# Mutating an antibody Fv against an archaeal sulfur transfer protein

The starting design is an antibody Fv modelled against a sulfur transfer protein involved in thiamine biosynthesis, from Euryarchaeota.

Starting design: VH: EVQLQQSGPELVKPGASVKVSCKASGYSSDSFVNYWVKQSHGKSLEWIGYIVPYNDFTSYNQKFKGKATLTVDKSSSTAFMHLNSLTSEDSAVYYCARDFHSGGEKKEYWGQGTSVTVSS VL: DIVLTQSPASLAVSLGQRATISCKASQSDGDDDFYVFNWYQQKPGQPPKLLIYAASNLASAIPARFSGSGSGTDFTLNIHPVQEEDAATYYCQQTDPYVYTFGGGTKLEIK

Target: MKVKVKVSLVGFEPKEKELILEENSTYLDILNIFSINPESVLILKDGSPVPLDDVVEEGEIKIMKVISGG

Computed backbone of the complex, before any changes:
């Protein structure tokens, strides 16, 4: 079963994108789709960070840039 | 099961510094955020700041910039908060917490609190 | 700077009745996809306990008599029916990705 996720990006383009992912996709897989360095971001669901190796759940997430000095 | 164990109470003189530790056990993860909260006696909660363990990114409440410094030792799964130049206004209970979303729900763990008393 | 104003500062509610606690933010987030609103319960000598996250989601192991609602700048915590163990102080909290703010608290007593 495929999983629908709305992704909002802070500090990246595109600002929003809806993804349709294979069952058991991880949050790291989403970062790979956007070619984002995992060590430069937090992924937030309902305001809380998600572990990158967790399986993606339907709904909305935010990817925000967290960079030293920022 | 995740448990956060904070260091014991501190009784210190004005002008001193204190370093509060918060050690996690039962679950180790770099993906969550360690945050700290101050509560003076009979007062509301004040957020101090957070640190992201995997890249040491920090964000502070403006009120605590220059007062508090947050660090993490990943090898021991321990977060630290350093408070400098202590005054009586810094006397409070300090909590550490970890926050993350997994399994369809928000998961939040709190330490037991560390009492800091600055002698007048 | 966001200020969260809770009302009332304290209330006394009869066992079995409804308690309603309000939290108002001094400004909305405009683009608002980043602001998250939570409710906490705290009893003396204990750390805070998460009740409601993201305005209306019930936290794990929290009884269904707790509910949250609201949007924009106005948020509400409801407790119905109120029970003896609900005597506590309640805090609202607003988070954005970089900044967290707590309300001043509301003390609930059972009369």
């Amino acid at each position: 079963m495929k999983v629908k996720v709305k992704v909002s990006l802070v500090g990246f383009e595109p600002k929003e994108k809806e993804l349709i992912l294979e069952e058991n996709s991880t949050y790291l897989d989403i970062l790979n789709i956007f070619s984002i360095n995992p060590e430069s971001v937090l992924i937030l669901k309902d305001g809380s960070p998600v572990p990158l190796d967790d399986v993606v759940e339907e709904g909305e997430i935010k990817i925000m840039k967290v960079i030293s000095g920022g | 099961e995740v448990q956060l164990q904070q260091s014991g109470p501190e009784l210190v003189k004005p002008g001193a510094s204190v370093k509060v530790s918060c050690k996690a056990s039962g679950y180790s993860s770099d993906s969550f955020v360690n945050y700290w909260v101050k509560q003076s006696h009979g007062k509301s909660l004040e957020w101090i700041g957070y640190i992201v363990p995997y890249n040491d990114f920090t964000s502070y409440n403006q009120k605590f910039k220059g007062k508090a410094t947050l660090t993490v030792d990943k090898s021991s799964s321990t977060a630290f908060m350093h408070l400098n130049s202590l005054t009586s206004e810094d006397s409070a209970v300090y909590y550490c917490a970890r926050d993350f979303h997994s399994g369809g729900e928000k998961k939040e763990y709190w330490g037991q609190g560390t009492s800091v008393t600055v002698s007048s | 700077d966001i200020v969260l104003t809770q009302s009332p500062a304290s209330l006394a509610v009869s066992l079995g009745q409804r308690a309603t606690i309000s939290c108002k933010a001094s400004q909305s987030d405009g683009d608002d996809d980043f602001y998250v609103f939570n409710w906490y319960q705290q009893k003396p000598g204990q750390p805070p306990k998460l009740l409601i996250y993201a305005a209306s989601n019930l936290a794990s192991a929290i009884p269904a008599r707790f509910s949250g609602s609201g949007s924009g700048t106005d948020f509400t915590l409801n407790i119905h029916p109120v029970q003896e163990e609900d005597a506590a102080t309640y805090y609202c909290q607003q988070t954005d990705p970089y900044v967290y703010t707590f309300g001043g608290g509301t003390k609930l007593e059972i009369k």

All structures and binding effects here are computed predictions, and experiments might show otherwise. Numbering is sequential along each chain.

Heavy CDR-H3 hydrogen-bonds along the target's loop from Asp46 to Glu57, while CDR-H1 rests on that loop's prolines. CDR-H2 covers target Glu39, Leu42, Val66 and Ile67. The light chain meets target Asp46 and a strand surface including Val10, Lys62 and Met64. Each step mutates the parent sequence, meaning the best design so far, and is judged against it.

## Step 1: heavy Ser31Glu and Gly103Ala

Q: Heavy Ser31 rests on target Pro51, and heavy Gly103 grazes target Asp54 and Glu57. What happens when they become glutamate and alanine?

A: The pair is predicted to be strongly deleterious, leaving no reliable pose. Added negative charge may suit this acidic region poorly, or CDR-H3 may need glycine's flexibility.

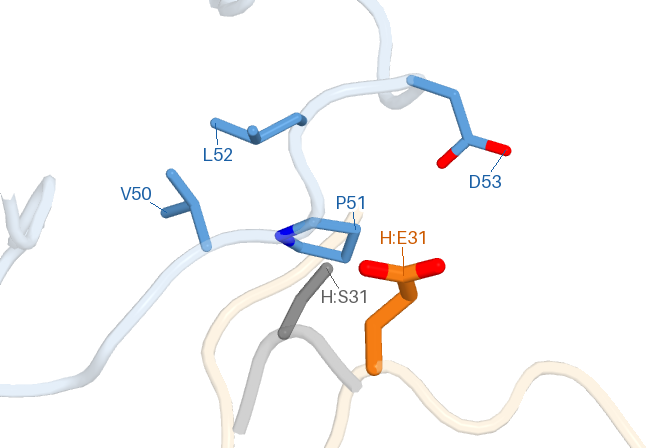
Heavy Ser31Glu near target Val50, Pro51, Leu52 and Asp53, with the old side chain gray, the new one orange and target residues blue. These views use one predicted model apiece and draw its polar contacts as dashes; only those that persist from model to model count as bonds in the text.

## Step 2: heavy Phe100Gly

Q: Heavy Phe100 in CDR-H3 only brushes target Ser48 and Pro49. What does removing its side chain do?

A: The mutation is predicted to be beneficial and enters the parent sequence. Glycine brushes the same residues, so these contacts do not explain the gain. Perhaps the loop settles more easily without the bulky ring.

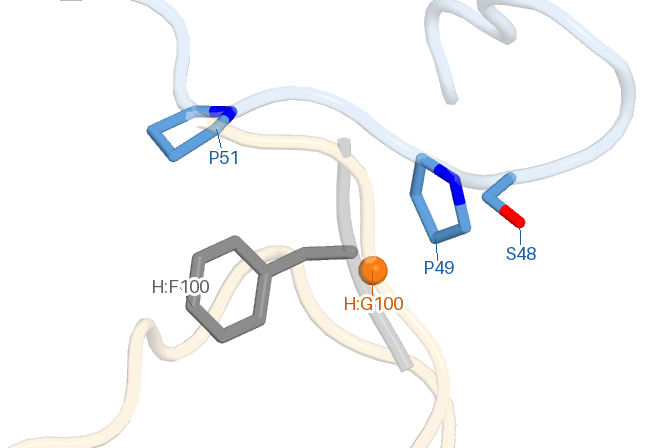
Heavy Phe100Gly beside target Ser48, Pro49 and Pro51.

## Step 3: heavy Ser29Leu and Phe57Leu, light Val36Ile

Q: Heavy Ser29 grazes target Pro51, heavy Phe57 lies on target Val66 and Ile67, and light Val36 meets target Asp46 and Gly47. How do these aliphatic replacements fare?

A: Together they are predicted to be strongly deleterious. Heavy Leu29 has no lasting contact, light Ile36 keeps valine's partners, and heavy Leu57 trades target Ile67 for Ser40 and Ser68. Heavy Lys65 gains a hydrogen bond to the target's Gly69 backbone, but lost aromatic packing may outweigh it.

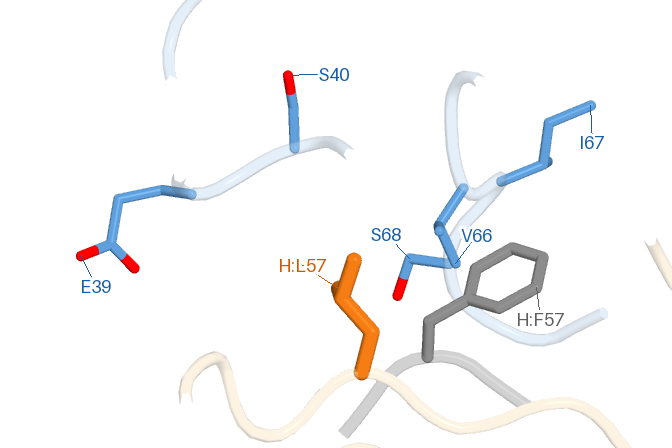
Heavy Phe57Leu with target Ser40, Val66, Ile67 and Ser68.

## Step 4: heavy Asp99Gly and Gly100Gln

Q: Heavy Asp99 hydrogen-bonds to target Ser48, which heavy Gly100 skims. What follows from glycine at 99 and glutamine at 100?

A: The effect is predicted to be strongly deleterious. Neither new residue holds a contact, and the pose shifts, taking heavy Tyr54 off target Glu39 and Leu42. The aspartate may anchor CDR-H3, though the glutamine could also disturb it.

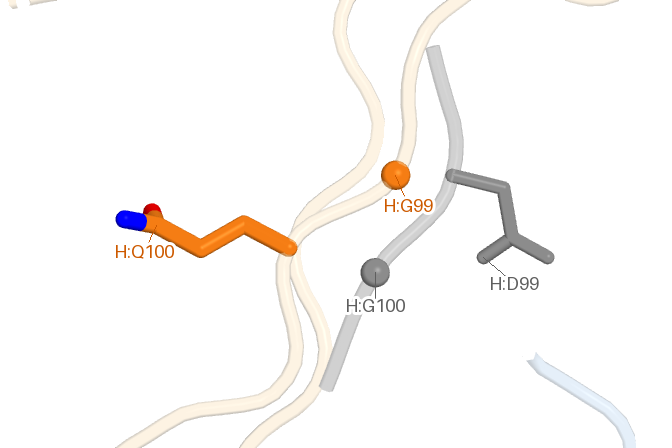
Heavy Asp99Gly and Gly100Gln, with the old binder overlaid on the new pose.

## Step 5: light Tyr53Trp

Q: Light Tyr53, a framework residue, leans on target Asp46. Does a larger ring matter?

A: Tryptophan is predicted to be neutral, so the parent sequence stands. It still meets target Asp46. Heavy His101 gains a hydrogen bond to target Glu57, while heavy Asp99 and light Ala54 lose packing, and these changes may cancel.

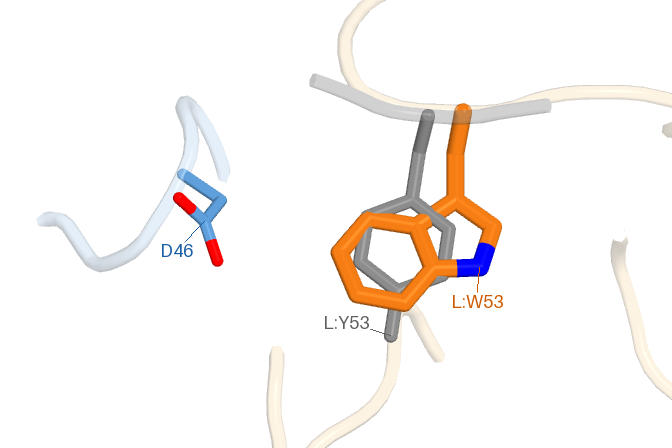
Light Tyr53Trp beside target Asp46.

## Step 6: heavy Ser29Thr, Tyr54Ile and Ser102Gly

Q: Heavy Ser29 skims target Pro51, and heavy Ser102 hydrogen-bonds to target Asp54. Heavy Tyr54 covers target Glu39 and Leu42 and bonds to the Val41 backbone. What comes of replacing all three?

A: This combination is predicted to be strongly deleterious, and its placement is uncertain. Losing a ring along with hydrogen-bonding hydroxyls plausibly loosens both CDR-H2 and CDR-H3.

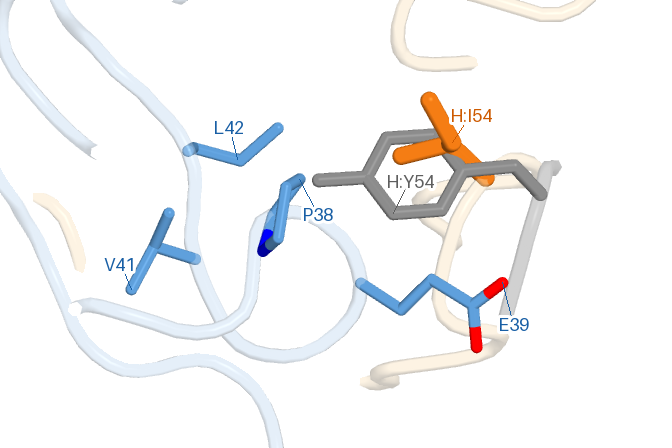
Heavy Tyr54Ile overlaid on the earlier pose, near target Pro38, Glu39, Val41 and Leu42.

## Step 7: heavy Asn55Ser and Gly100Asn, light Tyr53His

Q: Heavy Asn55 bonds to the target's Glu39 backbone, heavy Gly100 brushes target Ser48 and Pro49, and light Tyr53 meets target Asp46. How do these polar replacements perform?

A: No dependable pose emerges, and the set is predicted to be strongly deleterious. Serine may be too short for the backbone bond, but its effect is not isolated.

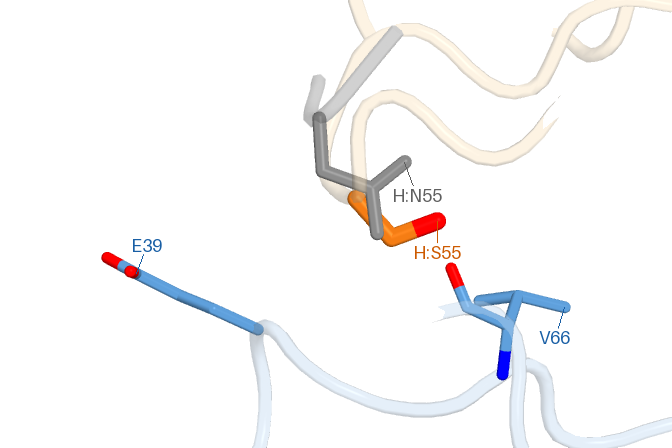
Heavy Asn55Ser overlaid on the earlier pose, near target Glu39 and Val66.

## Step 8: heavy Ser31Phe, Asn55Val and Lys106Thr

Q: Heavy Ser31 touches target Pro51, while heavy Asn55 and Lys106 hydrogen-bond to the target's Glu39 backbone and Ser48, respectively. What do less polar residues do here?

A: They are predicted to be strongly deleterious, with no trustworthy pose. Valine's side chain cannot hydrogen-bond and threonine lacks lysine's reach, so lost polar anchors are a plausible cause.

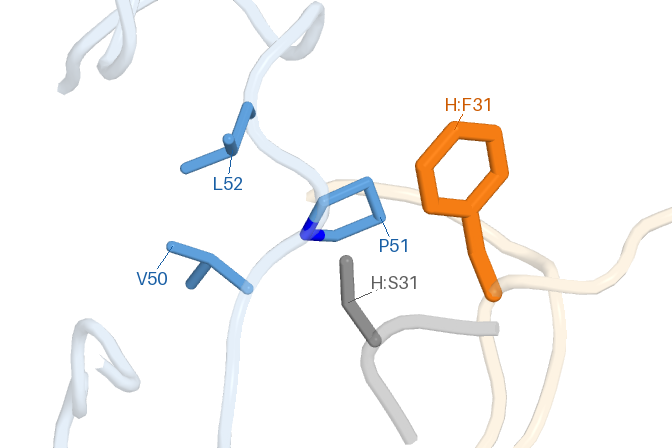
Heavy Ser31Phe overlaid on the earlier pose, near target Val50, Pro51 and Leu52.

## Step 9: heavy Tyr54Trp, light Tyr53Leu

Q: Heavy Tyr54 engages target Glu39, Val41 and Leu42, and light Tyr53 rests on target Asp46. What if the first grows and the second becomes aliphatic?

A: The change is predicted to be strongly deleterious, and the Fv cannot be placed reliably. Tryptophan may crowd CDR-H2, or leucine may be a poor substitute for a flat ring.

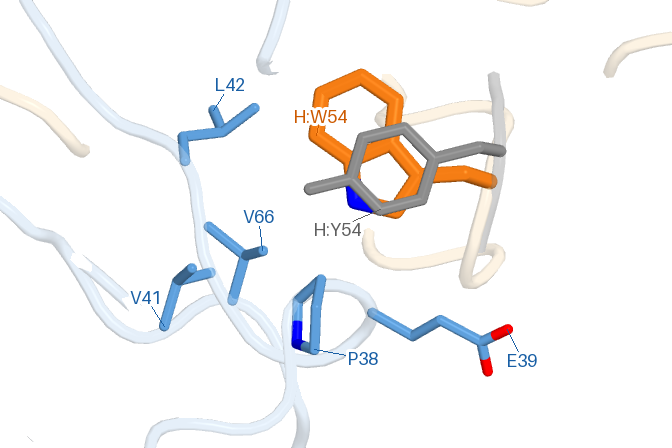
Heavy Tyr54Trp overlaid on the earlier pose, near target Glu39, Val41 and Leu42.

## Step 10: heavy Phe57Met and Gly104Thr, light Tyr53Pro

Q: Heavy Phe57 covers target Val66 and Ile67, the heavy Gly104 backbone bonds to target Glu57, and light Tyr53 meets target Asp46. How does the design respond to these mutations?

A: Jointly they are predicted to be strongly deleterious, yielding no credible pose. Removing glycine and introducing proline both restrict the backbone, which could distort the binding surface.

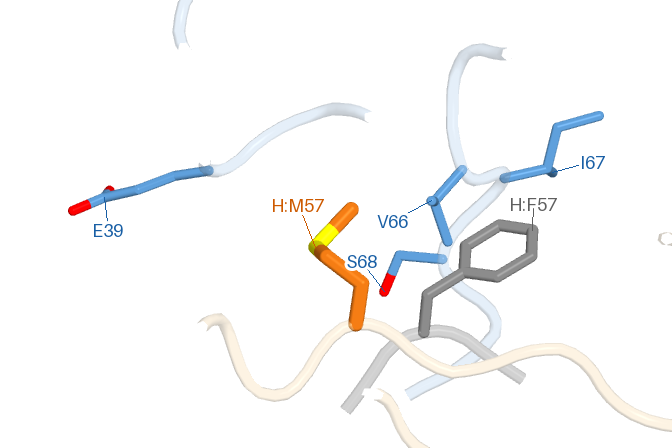
Heavy Phe57Met with target Glu39, Val66, Ile67 and Ser68.

## Step 11: heavy Tyr54Phe

Q: Heavy Tyr54 lies against target Glu39 and Leu42 and bonds to the Val41 backbone. Does its hydroxyl matter?

A: Removing it is predicted to be neutral, and the parent sequence keeps tyrosine. The bond disappears, but the ring retains its partners and heavy Phe57 reaches target Ser68. The ring apparently matters more than the hydroxyl.

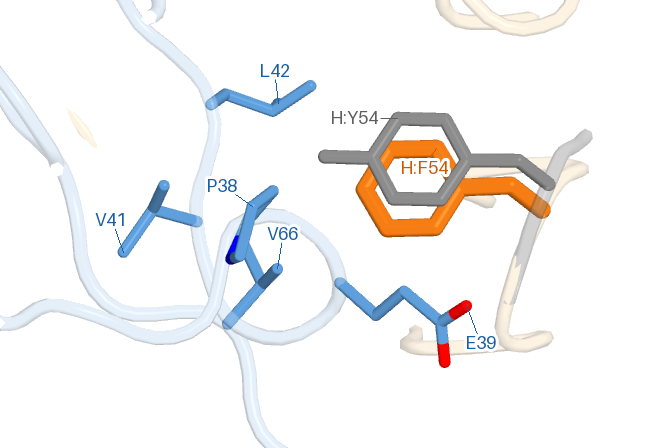
Heavy Tyr54Phe with target Glu39, Val41 and Leu42.

## Step 12: heavy Val52Pro and Phe57Asn, light Tyr98Gly

Q: Heavy Val52 touches target Leu42, and heavy Phe57 covers target Val66 and Ile67. Light Tyr98 in CDR-L3 lies on target Met64 and bonds to the Lys65 backbone. What does replacing them do?

A: The result is predicted to be deleterious. In a shifted pose, heavy Pro52 keeps target Leu42, and heavy Asn57 bonds to the target's Glu39 backbone but leaves Ile67. Light Gly98 hardly reaches target Met64. Reduced cover of this hydrophobic surface probably contributes.

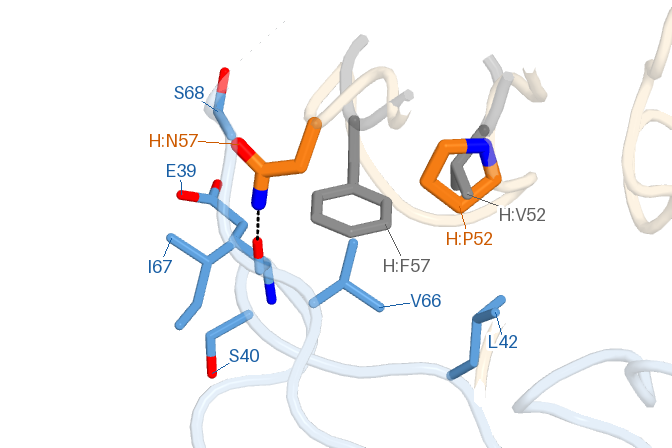
Heavy Phe57Asn and Val52Pro with target Glu39, Leu42, Val66 and Ile67.

## Step 13: heavy Val33Ile and Tyr54Phe, light Tyr53Trp

Q: Heavy Val33 in CDR-H1 touches target Leu42 and Pro49. Heavy Tyr54 engages target Glu39, Val41 and Leu42, and light Tyr53 meets target Asp46. What happens when isoleucine joins the ring mutations from steps 5 and 11?

A: The trio is predicted to be beneficial, and all three enter the parent sequence. Heavy Ile33 rests on target Pro49, heavy Phe54 on target Glu39 and Leu52, and light Trp53 on target Asp46. Heavy His101 again bonds to target Glu57. Since each ring mutation is neutral alone, the gain may come from isoleucine or from the combination.

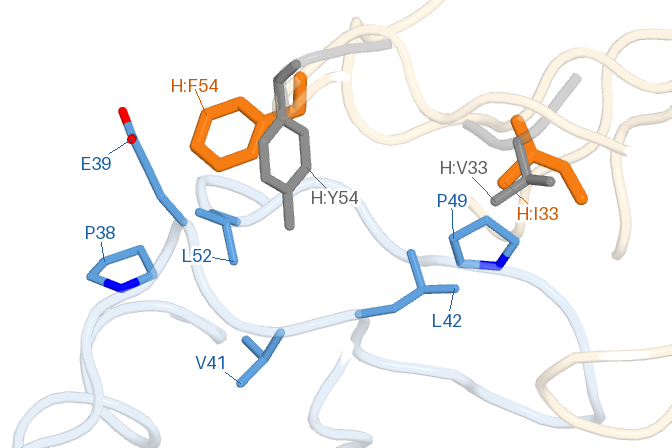
Heavy Tyr54Phe and Val33Ile with target Glu39, Leu42, Pro49 and Leu52.

## Step 14: heavy Phe57Met, Gly100Ile and His101Arg

Q: Heavy Phe57 covers target Val66 and Ile67, and heavy Gly100 skims target Ser48 and Pro49. Heavy His101 nestles against target Lys45, Ser48 and Val50, bonding to Pro49 and Glu57. How do methionine, isoleucine and arginine compare?

A: As a set, they are predicted to be deleterious. Heavy Arg101 forms salt bridges with target Asp46 and Glu57, and heavy Ile100 reaches target Pro51. However, heavy Ser29 and Phe32 lose that proline, and heavy Met57 misses target Ile67. The lost packing may outweigh the new charge pairing.

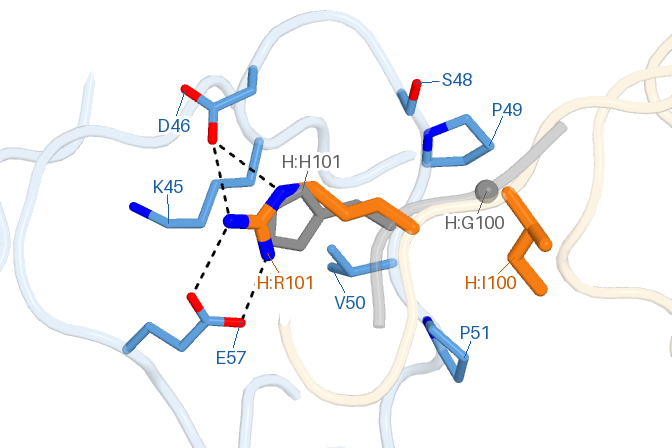
Heavy His101Arg and Gly100Ile with target Asp46, Pro49, Pro51 and Glu57.

## Step 15: heavy Ile33Leu, light Phe34Tyr

Q: Heavy Ile33 rests on target Pro49, and light Phe34 in CDR-L1 meets target Val10 and Lys62. What comes of moving a branch and adding a hydroxyl?

A: This pair is predicted to be beneficial and is kept. Heavy Leu33 stays on target Pro49, while light Tyr34 retains target Lys62 but loses Val10. These contacts do not explain the gain.

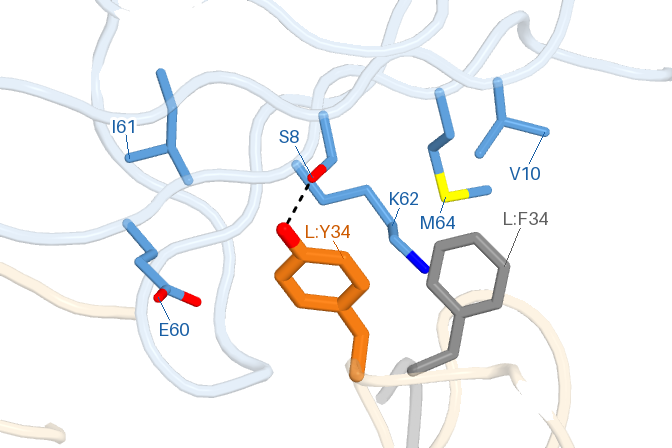
Light Phe34Tyr with target Val10, Glu60, Lys62 and Met64.

## The resulting design

Best design overall: VH: EVQLQQSGPELVKPGASVKVSCKASGYSSDSFLNYWVKQSHGKSLEWIGYIVPFNDFTSYNQKFKGKATLTVDKSSSTAFMHLNSLTSEDSAVYYCARDGHSGGEKKEYWGQGTSVTVSS VL: DIVLTQSPASLAVSLGQRATISCKASQSDGDDDYYVFNWYQQKPGQPPKLLIWAASNLASAIPARFSGSGSGTDFTLNIHPVQEEDAATYYCQQTDPYVYTFGGGTKLEIK

It carries heavy Val33Leu, Tyr54Phe and Phe100Gly with light Phe34Tyr and Tyr53Trp. Relative to the start, these are together predicted to be strongly beneficial, and the interface is modelled with confidence.

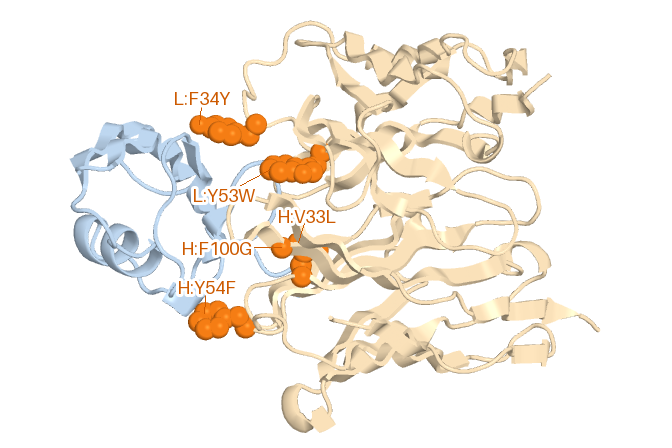
The final complex, with the target pale blue, the binder pale orange and side chains that differ from the start as orange spheres.

## What this target wants

Along the target's loop from Lys45 to Glu57, the predictions favor a CDR-H3 that hydrogen-bonds through heavy Asp99, His101, Ser102, Lys106 and the Gly104 backbone. They also favor glycine at heavy 100, the only gain traced to a single mutation.

Around this polar core, they favor an aliphatic residue such as leucine at heavy 33 on target Pro49, phenylalanine or tyrosine at heavy 54, and heavy Asn55 bonding to the target backbone. Heavy Val52, heavy Phe57 and light Tyr98 cover the hydrophobic target residues Leu42, Met64, Val66 and Ile67. Tyrosine or tryptophan suits light 53 against target Asp46, and an aromatic ring at light 34 meets target Lys62.

The predictions disfavor designs that strip the polar anchors, remove the rings at heavy 57 or light 98, enlarge heavy Ser31, or replace CDR-H3 glycines. Those warnings come from combined mutations, so each position's share remains uncertain.